The target is a DUF4867 domain-containing protein from Bacillota, possibly just one domain of it.

Target sequence: MTITKENELKVRDLISPKGSRLAELNKLNPGLNIKDVRENSFIKYGRLIENYDLSVISNYLKEKTEIPERGNTYQPDLAALAGSQIKKDLENDFYGEMPIEIGYCNGKNQHLGALEYHKGAEINIAVTDLILLLGKVQDIENGKYNSENVEAFYLKKGTIVEIYGTTLHFAPCKVEKAGFKCAVILPDQTNLALEKSKNDDFLFAKNKWLLAHPENKRMIEKGAKAAIYGPNIKIEI

Starting nanobody, numbered sequentially like the target: QVQLVESGGGLVQAGGSLRLSCAASGSTQPILVMGWYRQAPGKQRELVAAINDEGYTIYADSVKGRFTLSRDNAKNTVYLQMNSLKPEDTAVYYCNVPEGPRYWGQGTQVTVSS

A model of the two together, with the target as the first chain:
Amino acid sequence: MTITKENELKVRDLISPKGSRLAELNKLNPGLNIKDVRENSFIKYGRLIENYDLSVISNYLKEKTEIPERGNTYQPDLAALAGSQIKKDLENDFYGEMPIEIGYCNGKNQHLGALEYHKGAEINIAVTDLILLLGKVQDIENGKYNSENVEAFYLKKGTIVEIYGTTLHFAPCKVEKAGFKCAVILPDQTNLALEKSKNDDFLFAKNKWLLAHPENKRMIEKGAKAAIYGPNIKIEI
Amino acid sequence: QVQLVESGGGLVQAGGSLRLSCAASGSTQPILVMGWYRQAPGKQRELVAAINDEGYTIYADSVKGRFTLSRDNAKNTVYLQMNSLKPEDTAVYYCNVPEGPRYWGQGTQVTVSS
């Protein structure tokens, strides 16, 4: 069935109308140009995942995990989901018979802080509304990354995205006082401690390459390379 | 895959009213936008109205003031209240979700007699 391009554009204007929650966040964060993840600019960073019912994962996070009082909690591999049919389905189909881990990041983060990437895609499930701050490894120049190249994306609760291996990302940012909950699905053993010497300054853990903002003293003390310049972006809510 | 089921079409005299419903099921993502298009014989399919999950609406000029679109997010259902119907409103009305691969319902016939 065919519709006109003009009608398509009119309907797409409903993604971010004036007076919406996203429009208010952009008033609070002038210059960030926060976009809904369904807008075309996201295709550089990932895609929406269709055709998988991930509600078992979402429900587990809703009912069995907490948002910490301060900072973030990261659990890489939930024992409760290790034998689940959804893990098998994702391994056998989405990840092409490669082993995965299903975990989460819950917290109250508001800052960029750092950017990381993985060899292999990450799946995020927004269990609450949240913002992702995203970049591209292609924008790392002379071992540095300009935080002005970051783009911000609003994910409504229930949104499921793939983040490509070339996508720089870190912890989600909250969009409400209570914080955020986000499922994190990665290749198995991601984030485990390295056992061998390395030459790559960004290699921080198994399957994790990390650039820190100089203001993120904690990550730098843990061995992260201070390689981001520009503002340590903060999401005002 | 998203499935769209329309209901509420029929035959009505000019000046009368009809209420169309469209229920969406099978989505694994939140549905942001739902809308109605219509197609009269020999004409192109045209936008009638669309609504987002926060209740913001747009209407075609030809129906503004006569048609009202509303949405029940808990049921993933939209309702098109059509008042002051005219013979020119005669068409097959299609429910639409424009996101992803663009989903369409089977259509429901509305016929307005003079």
């Amino acid at each position: 069935m065919t519709i006109t391009k003009e009608n398509e554009l009119k309907v797409r204007d409903l993604i971010s109308p004036k007076g919406s929650r996203l429009a208010e966040l952009n008033k609070l964060n002038p210059g960030l140009n926060i976009k809904d993840v369904r807008e075309n600019s996201f295709i550089k960073y990932g895609r929406l995942i269709e055709n998988y019912d991930l509600s078992v994962i979402s429900n587990y996070l809703k009912e069995k995990t907490e948002i910490p009082e301060r900072g973030n909690t990261y659990q890489p591999d939930l024992a409760a989901l290790a034998g689940s049919q959804i893990k098998k389905d994702l391994e056998n189909d989405f990840y092409g018979e490669m082993p995965i881990e299903i975990g989460y990041c819950n917290g109250k983060n508001q800052h960029l802080g750092a950017l990381e990437y993985h060899k292999g895609a990450e799946i995020n499930i927004a269990v609450t509304d949240l913002i992702l701050l995203l970049g591209k490894v292609q924008d790392i120049e002379n071992g540095k990354y300009n935080s002005e190249n970051v783009e911000a994306f609003y994910l409504k609760k229930g949104t499921i995205v793939e983040i490509y291996g070339t996508t720089l990302h870190f912890a989600p940012c909250k969009v409400e006082k209570a914080g955020f909950k986000c499922a994190v699905i990665l290749p198995d053993q991601t984030n485990l401690a390295l056992e061998k010497s390395k030459n790559d300054d960004f290699l921080f853990a198994k399957n994790k390459w990390l650039l820190a903002h100089p203001e993120n003293k904690r990550m730098i003390e843990k061995g992260a390379k201070a390689a981001i310049y520009g503002p340590n972006i903060k999401i005002e809510i | 895959q998203v499935q769209l089921v329309e209901s509420g079409g029929g035959l009505v005299q000019a000046g009368g009213s009809l209420r169309l419903s469209c229920a969406a099921s099978g989505s694994t993502q939140p549905i942001l936008v739902m809308g109605w298009y219509r197609q009269a014989p020999g004409k192109q399919r045209e936008l009638v109205a669309a609504i987002n999950d926060e209740g913001y609406t747009i209407y075609a000029d030809s129906v503004k003031g006569r048609f009202t679109l509303s949405r029940d997010n808990a049921k993933n259902t939209v309702y098109l209240q059509m008042n002051s119907l005219k013979p020119e409103d005669t068409a097959v009305y299609y429910c639409n979700v424009p996101e992803g691969p663009r989903y369409w319902g089977q259509g429901t016939q509305v016929t307005v007699s003079s």

All structures and binding effects described here are computed, not measured.

The N52V mutant is predicted to bind the target less tightly than the starting design. Valine replaces a polar amide in the binder's CDR2 with a branched hydrocarbon. Neither version has a reliably modelled position on the target, so contacts cannot explain the decline.

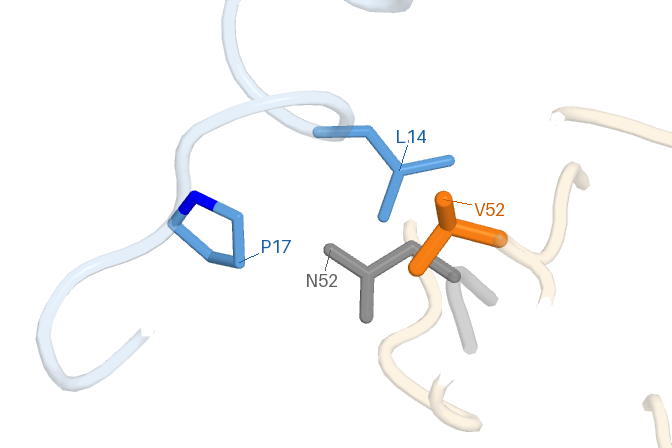
N52V near target L14 and P17, with the old side chain gray, the new one orange and target residues blue. These views use one predicted model apiece and draw its polar contacts as dashes; only those that persist from model to model count as bonds in the text.

In the modelled complex, the R102Y mutant binds about as favorably as the starting design. Trading a positive charge in CDR3 for an aromatic ring leaves the placement uncertain, and the mutation is not kept.

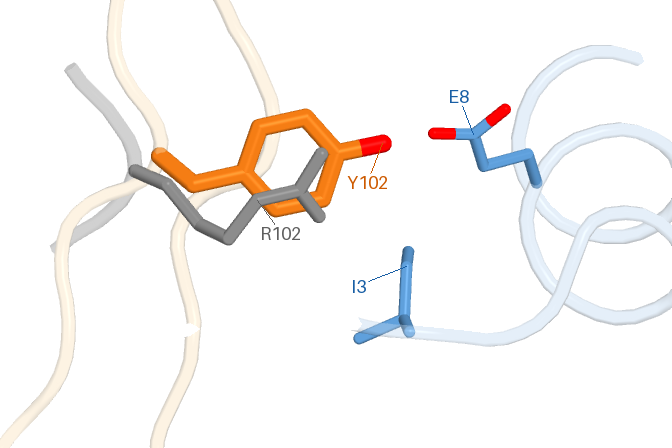
R102Y near target I3 and E8.

There is reason to expect that N52W weakens binding. Tryptophan offers far more surface than asparagine, but the nanobody still finds no convincing fit.

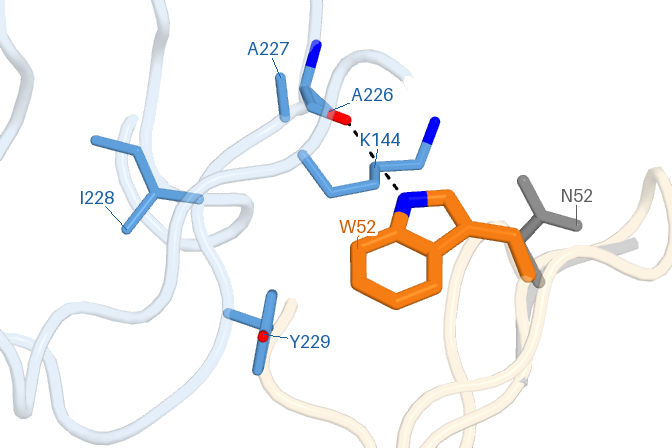
N52W near target K144 and A226 to Y229, with the old binder laid onto the new pose.

Carrying L32Y, the nanobody is predicted to be a weaker binder than the starting design. This CDR1 mutation adds bulk and a hydroxyl, but the complex remains too uncertain to show why that hurts.

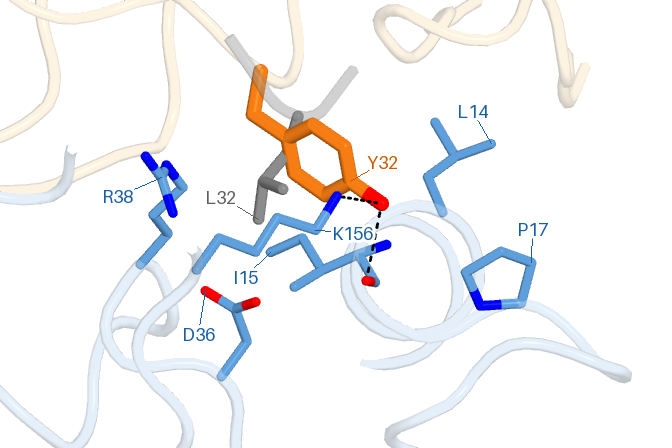
L32Y near target L14, I15, R38 and K156.

L32I/A50I: a better binder by prediction, and the new working design. A well-defined complex now emerges. Binder I32 rests against target R38, while I50 in CDR2 meets K10, V11 and L14 on a target helix. Isoleucine reaches farther than alanine and plausibly suits these two hydrophobic residues and the lysine's hydrocarbon stem, though this mutant cannot divide the credit between its mutations.

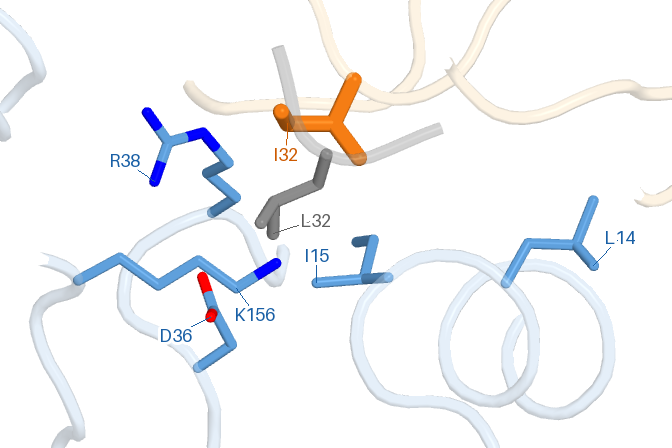
L32I near target L14, I15, D36 and R38.

The N52L mutant is expected to bind far less tightly than the working design. Binder N52 touches target L14 and hydrogen-bonds to its backbone. Leucine is similar in size but cannot make that bond, and the defined binding mode disappears. This suggests a need for the amide, in keeping with the earlier valine and tryptophan results.

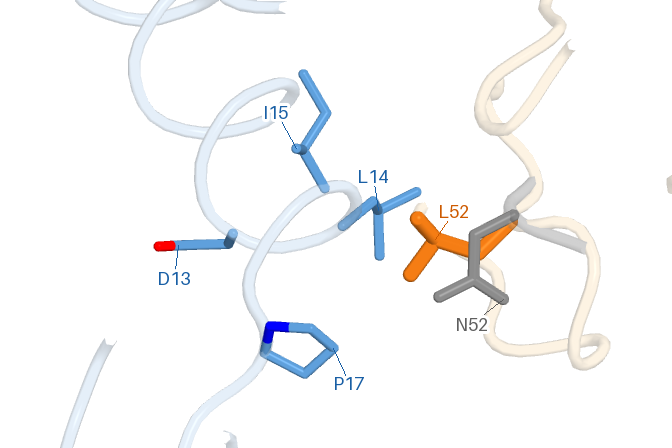
N52L near target D13, L14, I15 and P17, with the mutant laid onto the earlier design's pose.

In the computed complex, the I32A mutant is predicted to bind less favorably than the working design. Isoleucine lies against target R38, whereas with alanine the whole placement becomes doubtful. Given the earlier tyrosine result, a medium-sized aliphatic side chain may fit best here.

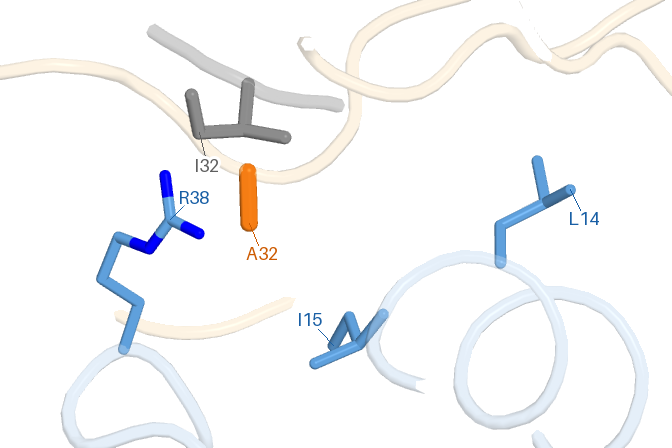
I32A near target L14, I15 and R38.

I50A/N52D can be expected to weaken binding. It removes the side chain covering target K10, V11 and L14, and replaces the amide bonded to the L14 backbone with a carboxylate that cannot donate a hydrogen bond. No dependable arrangement remains, and either mutation could be responsible.

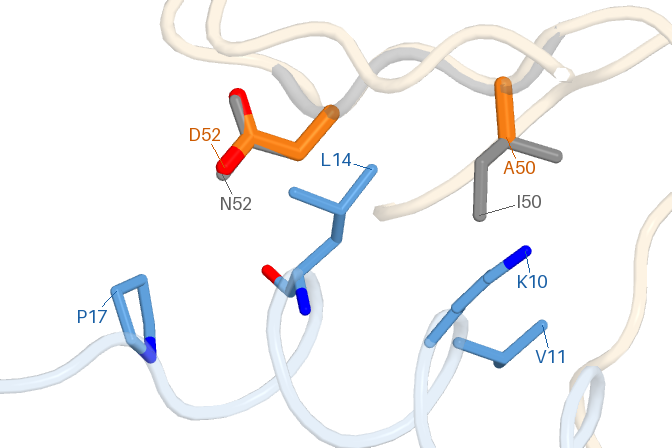
I50A/N52D near target K10, V11, L14 and P17.

Carrying T28I, the nanobody is predicted to be a stronger binder, and this becomes the working design. In CDR1, threonine touches target Y52 and hydrogen-bonds to its backbone, while the two main chains bond at target E50. Isoleucine gives up those bonds but spreads across target E50, Y52 and D53.

Elsewhere, binder P30 gains target G158 and T159, and the binder's own D53 reaches target K156. Binder E99 loses target R38, and binder Y103 loses target E50. The broader packing of CDR1 seems to outweigh these losses.

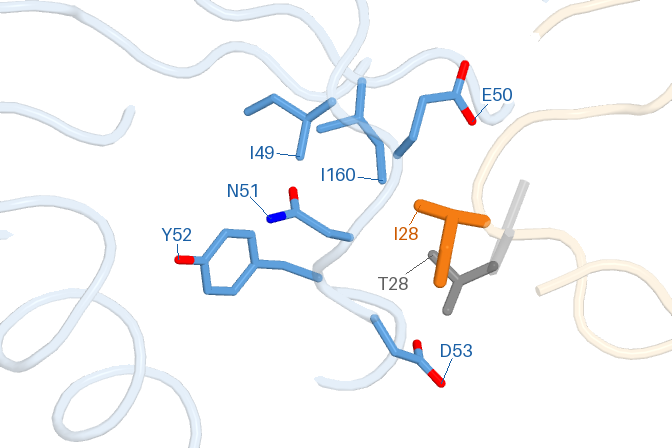
T28I near target E50, Y52, D53 and I160.

R102G: a predicted improvement, carried forward into the working design. Arginine touches target I3 and forms a salt bridge with target E8. Glycine makes no lasting contact, although binder Y56 now meets target S20. The contacts do not readily explain the gain; glycine's flexibility might let CDR3 settle more comfortably, which tyrosine would not have offered.

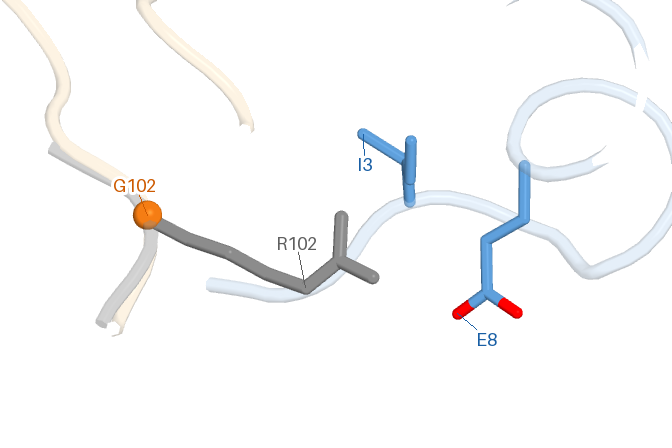
R102G near target I3 and E8.

The I58Q mutant is predicted to bind less tightly than the working design. Both side chains at this CDR2 position touch target K10 and L14, but binder Y56 loses target S20 in the mutant. A polar amide is presumably a poorer cover for leucine than a hydrocarbon is.

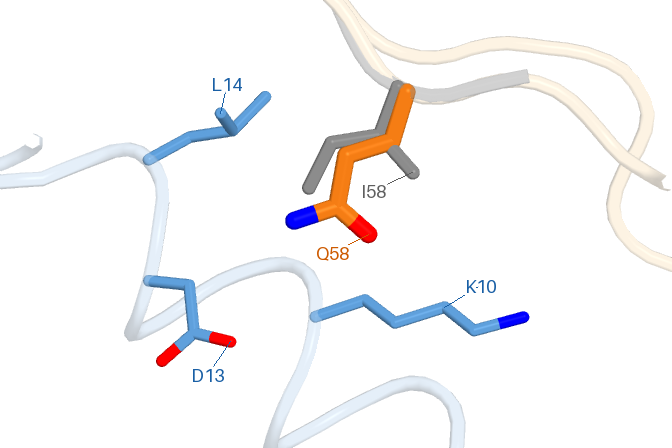
I58Q near target K10, D13 and L14.

In the modelled complex, the V33Y mutant binds far less favorably than the working design. Valine in CDR1 fits against target V11 and L14, while tyrosine meets I15 instead and the nanobody shifts. Binder I50 loses target K10, and binder N52 loses both its packing and its hydrogen bond with target L14. The ring appears too large for this closely fitted spot.

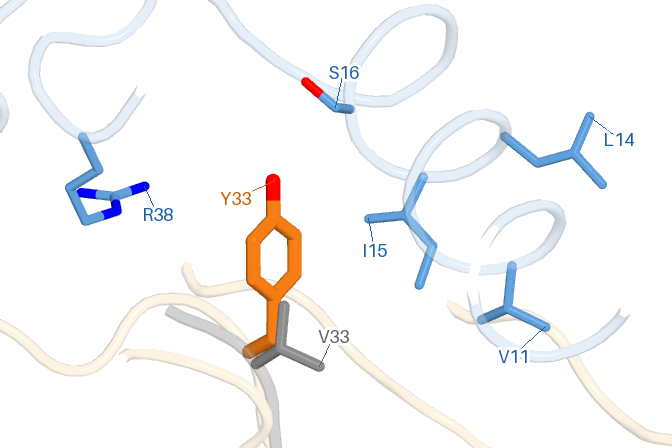
V33Y near target V11, L14 and I15.

There is reason to expect weaker binding from I50V. One carbon smaller, valine keeps target L14 but no longer reaches K10 or V11. Binder V33 also loses target V11 and binder Y56 loses target S20, with a new contact between binder Y94 and target M1 apparently too little to compensate. This isolates position 50 and suggests that isoleucine's reach matters.

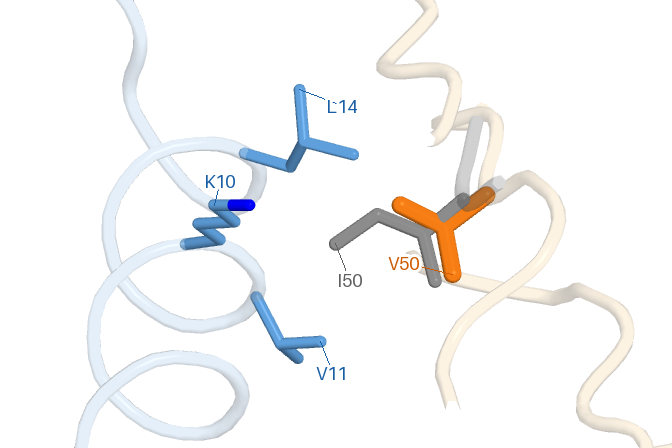
I50V near target K10, V11 and L14.

With I51F, the nanobody is expected to be a weaker binder than the working design. Either side chain only grazes target L14, yet the binder moves. Its S27 and I28 gain contacts with target E50 and its V33 gains target I15, but its Q29 leaves target L48 and its P30 leaves target G158 and T159. The larger ring may act indirectly, by disturbing how the binder's loops sit.

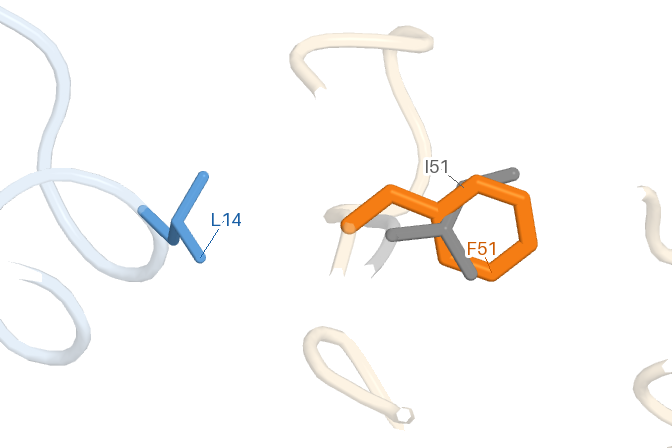
I51F near target L14, with the old binder laid onto the new pose.

Y56F: better predicted binding, making this the working design. Tyrosine in CDR2 lies on the target loop at P17, G19 and S20 and hydrogen-bonds to the G19 backbone. Phenylalanine keeps the packing without that bond, and binder E54 loses a salt bridge to target K156. The contacts alone do not account for the gain, but the hydroxyl may cost more to strip of water than its bond repays.

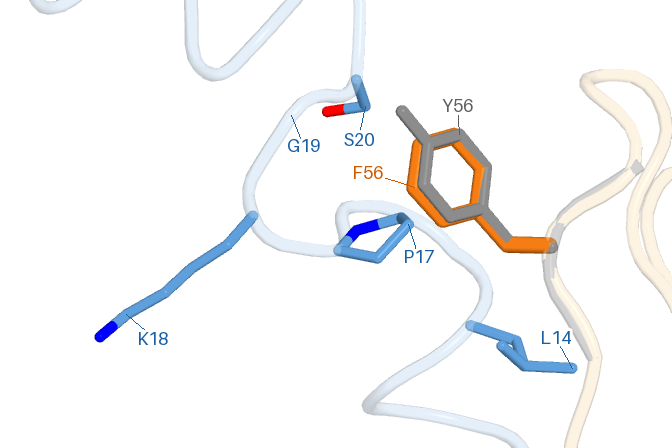
Y56F near target P17, K18, G19 and S20.

The Q29Y/I51F mutant is predicted to bind far less tightly than the working design. Binder Q29 packs against target L48 and I160 and hydrogen-bonds to the backbones of I49 and I160. Tyrosine still touches I160, but otherwise turns to target E50 and the backbone of target Y52. Position 51 again only brushes target L14.

Binder S27 and I28 gain bonds to target E50, while binder P30 loses target G158 and T159 and binder V33 loses target V11. Removing glutamine's two backbone bonds may add to the harm, but I51F is already unfavorable alone and Q29Y is never tested separately.

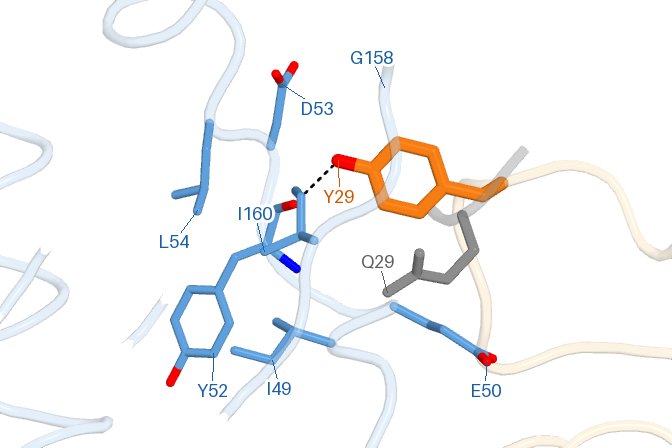
Q29Y near target I49, E50, Y52 and I160.

The best design overall carries T28I/L32I/A50I/Y56F/R102G. It is predicted to bind far better than the starting nanobody, with a confidently modelled interface.

Final sequence: QVQLVESGGGLVQAGGSLRLSCAASGSIQPIIVMGWYRQAPGKQRELVAIINDEGFTIYADSVKGRFTLSRDNAKNTVYLQMNSLKPEDTAVYYCNVPEGPGYWGQGTQVTVSS

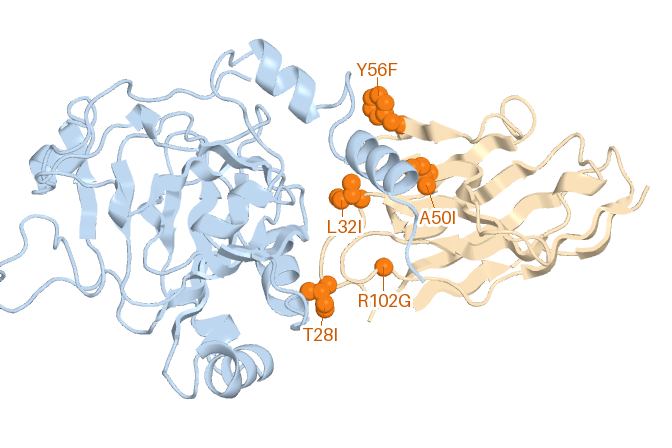
The final complex, with the target pale blue, the binder pale orange and the side chains that differ from the start as orange spheres.

Against this target, the predictions favor closely sized aliphatic side chains over the helical patch at K10, V11 and L14. The binder supplies valine at 33 and isoleucines at 50 and 58, with N52 bonding to the target's L14 backbone. Next to these, a plain phenyl ring at binder position 56 suits the target's P17 to S20 loop.

In CDR1, the models favor isoleucine at 28 against target E50, Y52 and D53, and isoleucine at 32 against target R38. Binder Q29 bonds to the backbones of target I49 and I160, and binder P30 covers target G158 and T159. Glycine is preferred to arginine at 102, even at the cost of a salt bridge. Binder D53 pairs with target K156, and framework residues Y37, R45, L47 and W104 meet the target's N-terminal stretch, though no mutant tests these positions.

The predictions argue against aromatic bulk at binder positions 32, 33 and 51, shorter side chains at 32 and 50, a polar amide at 58, and hydrophobic replacements for N52.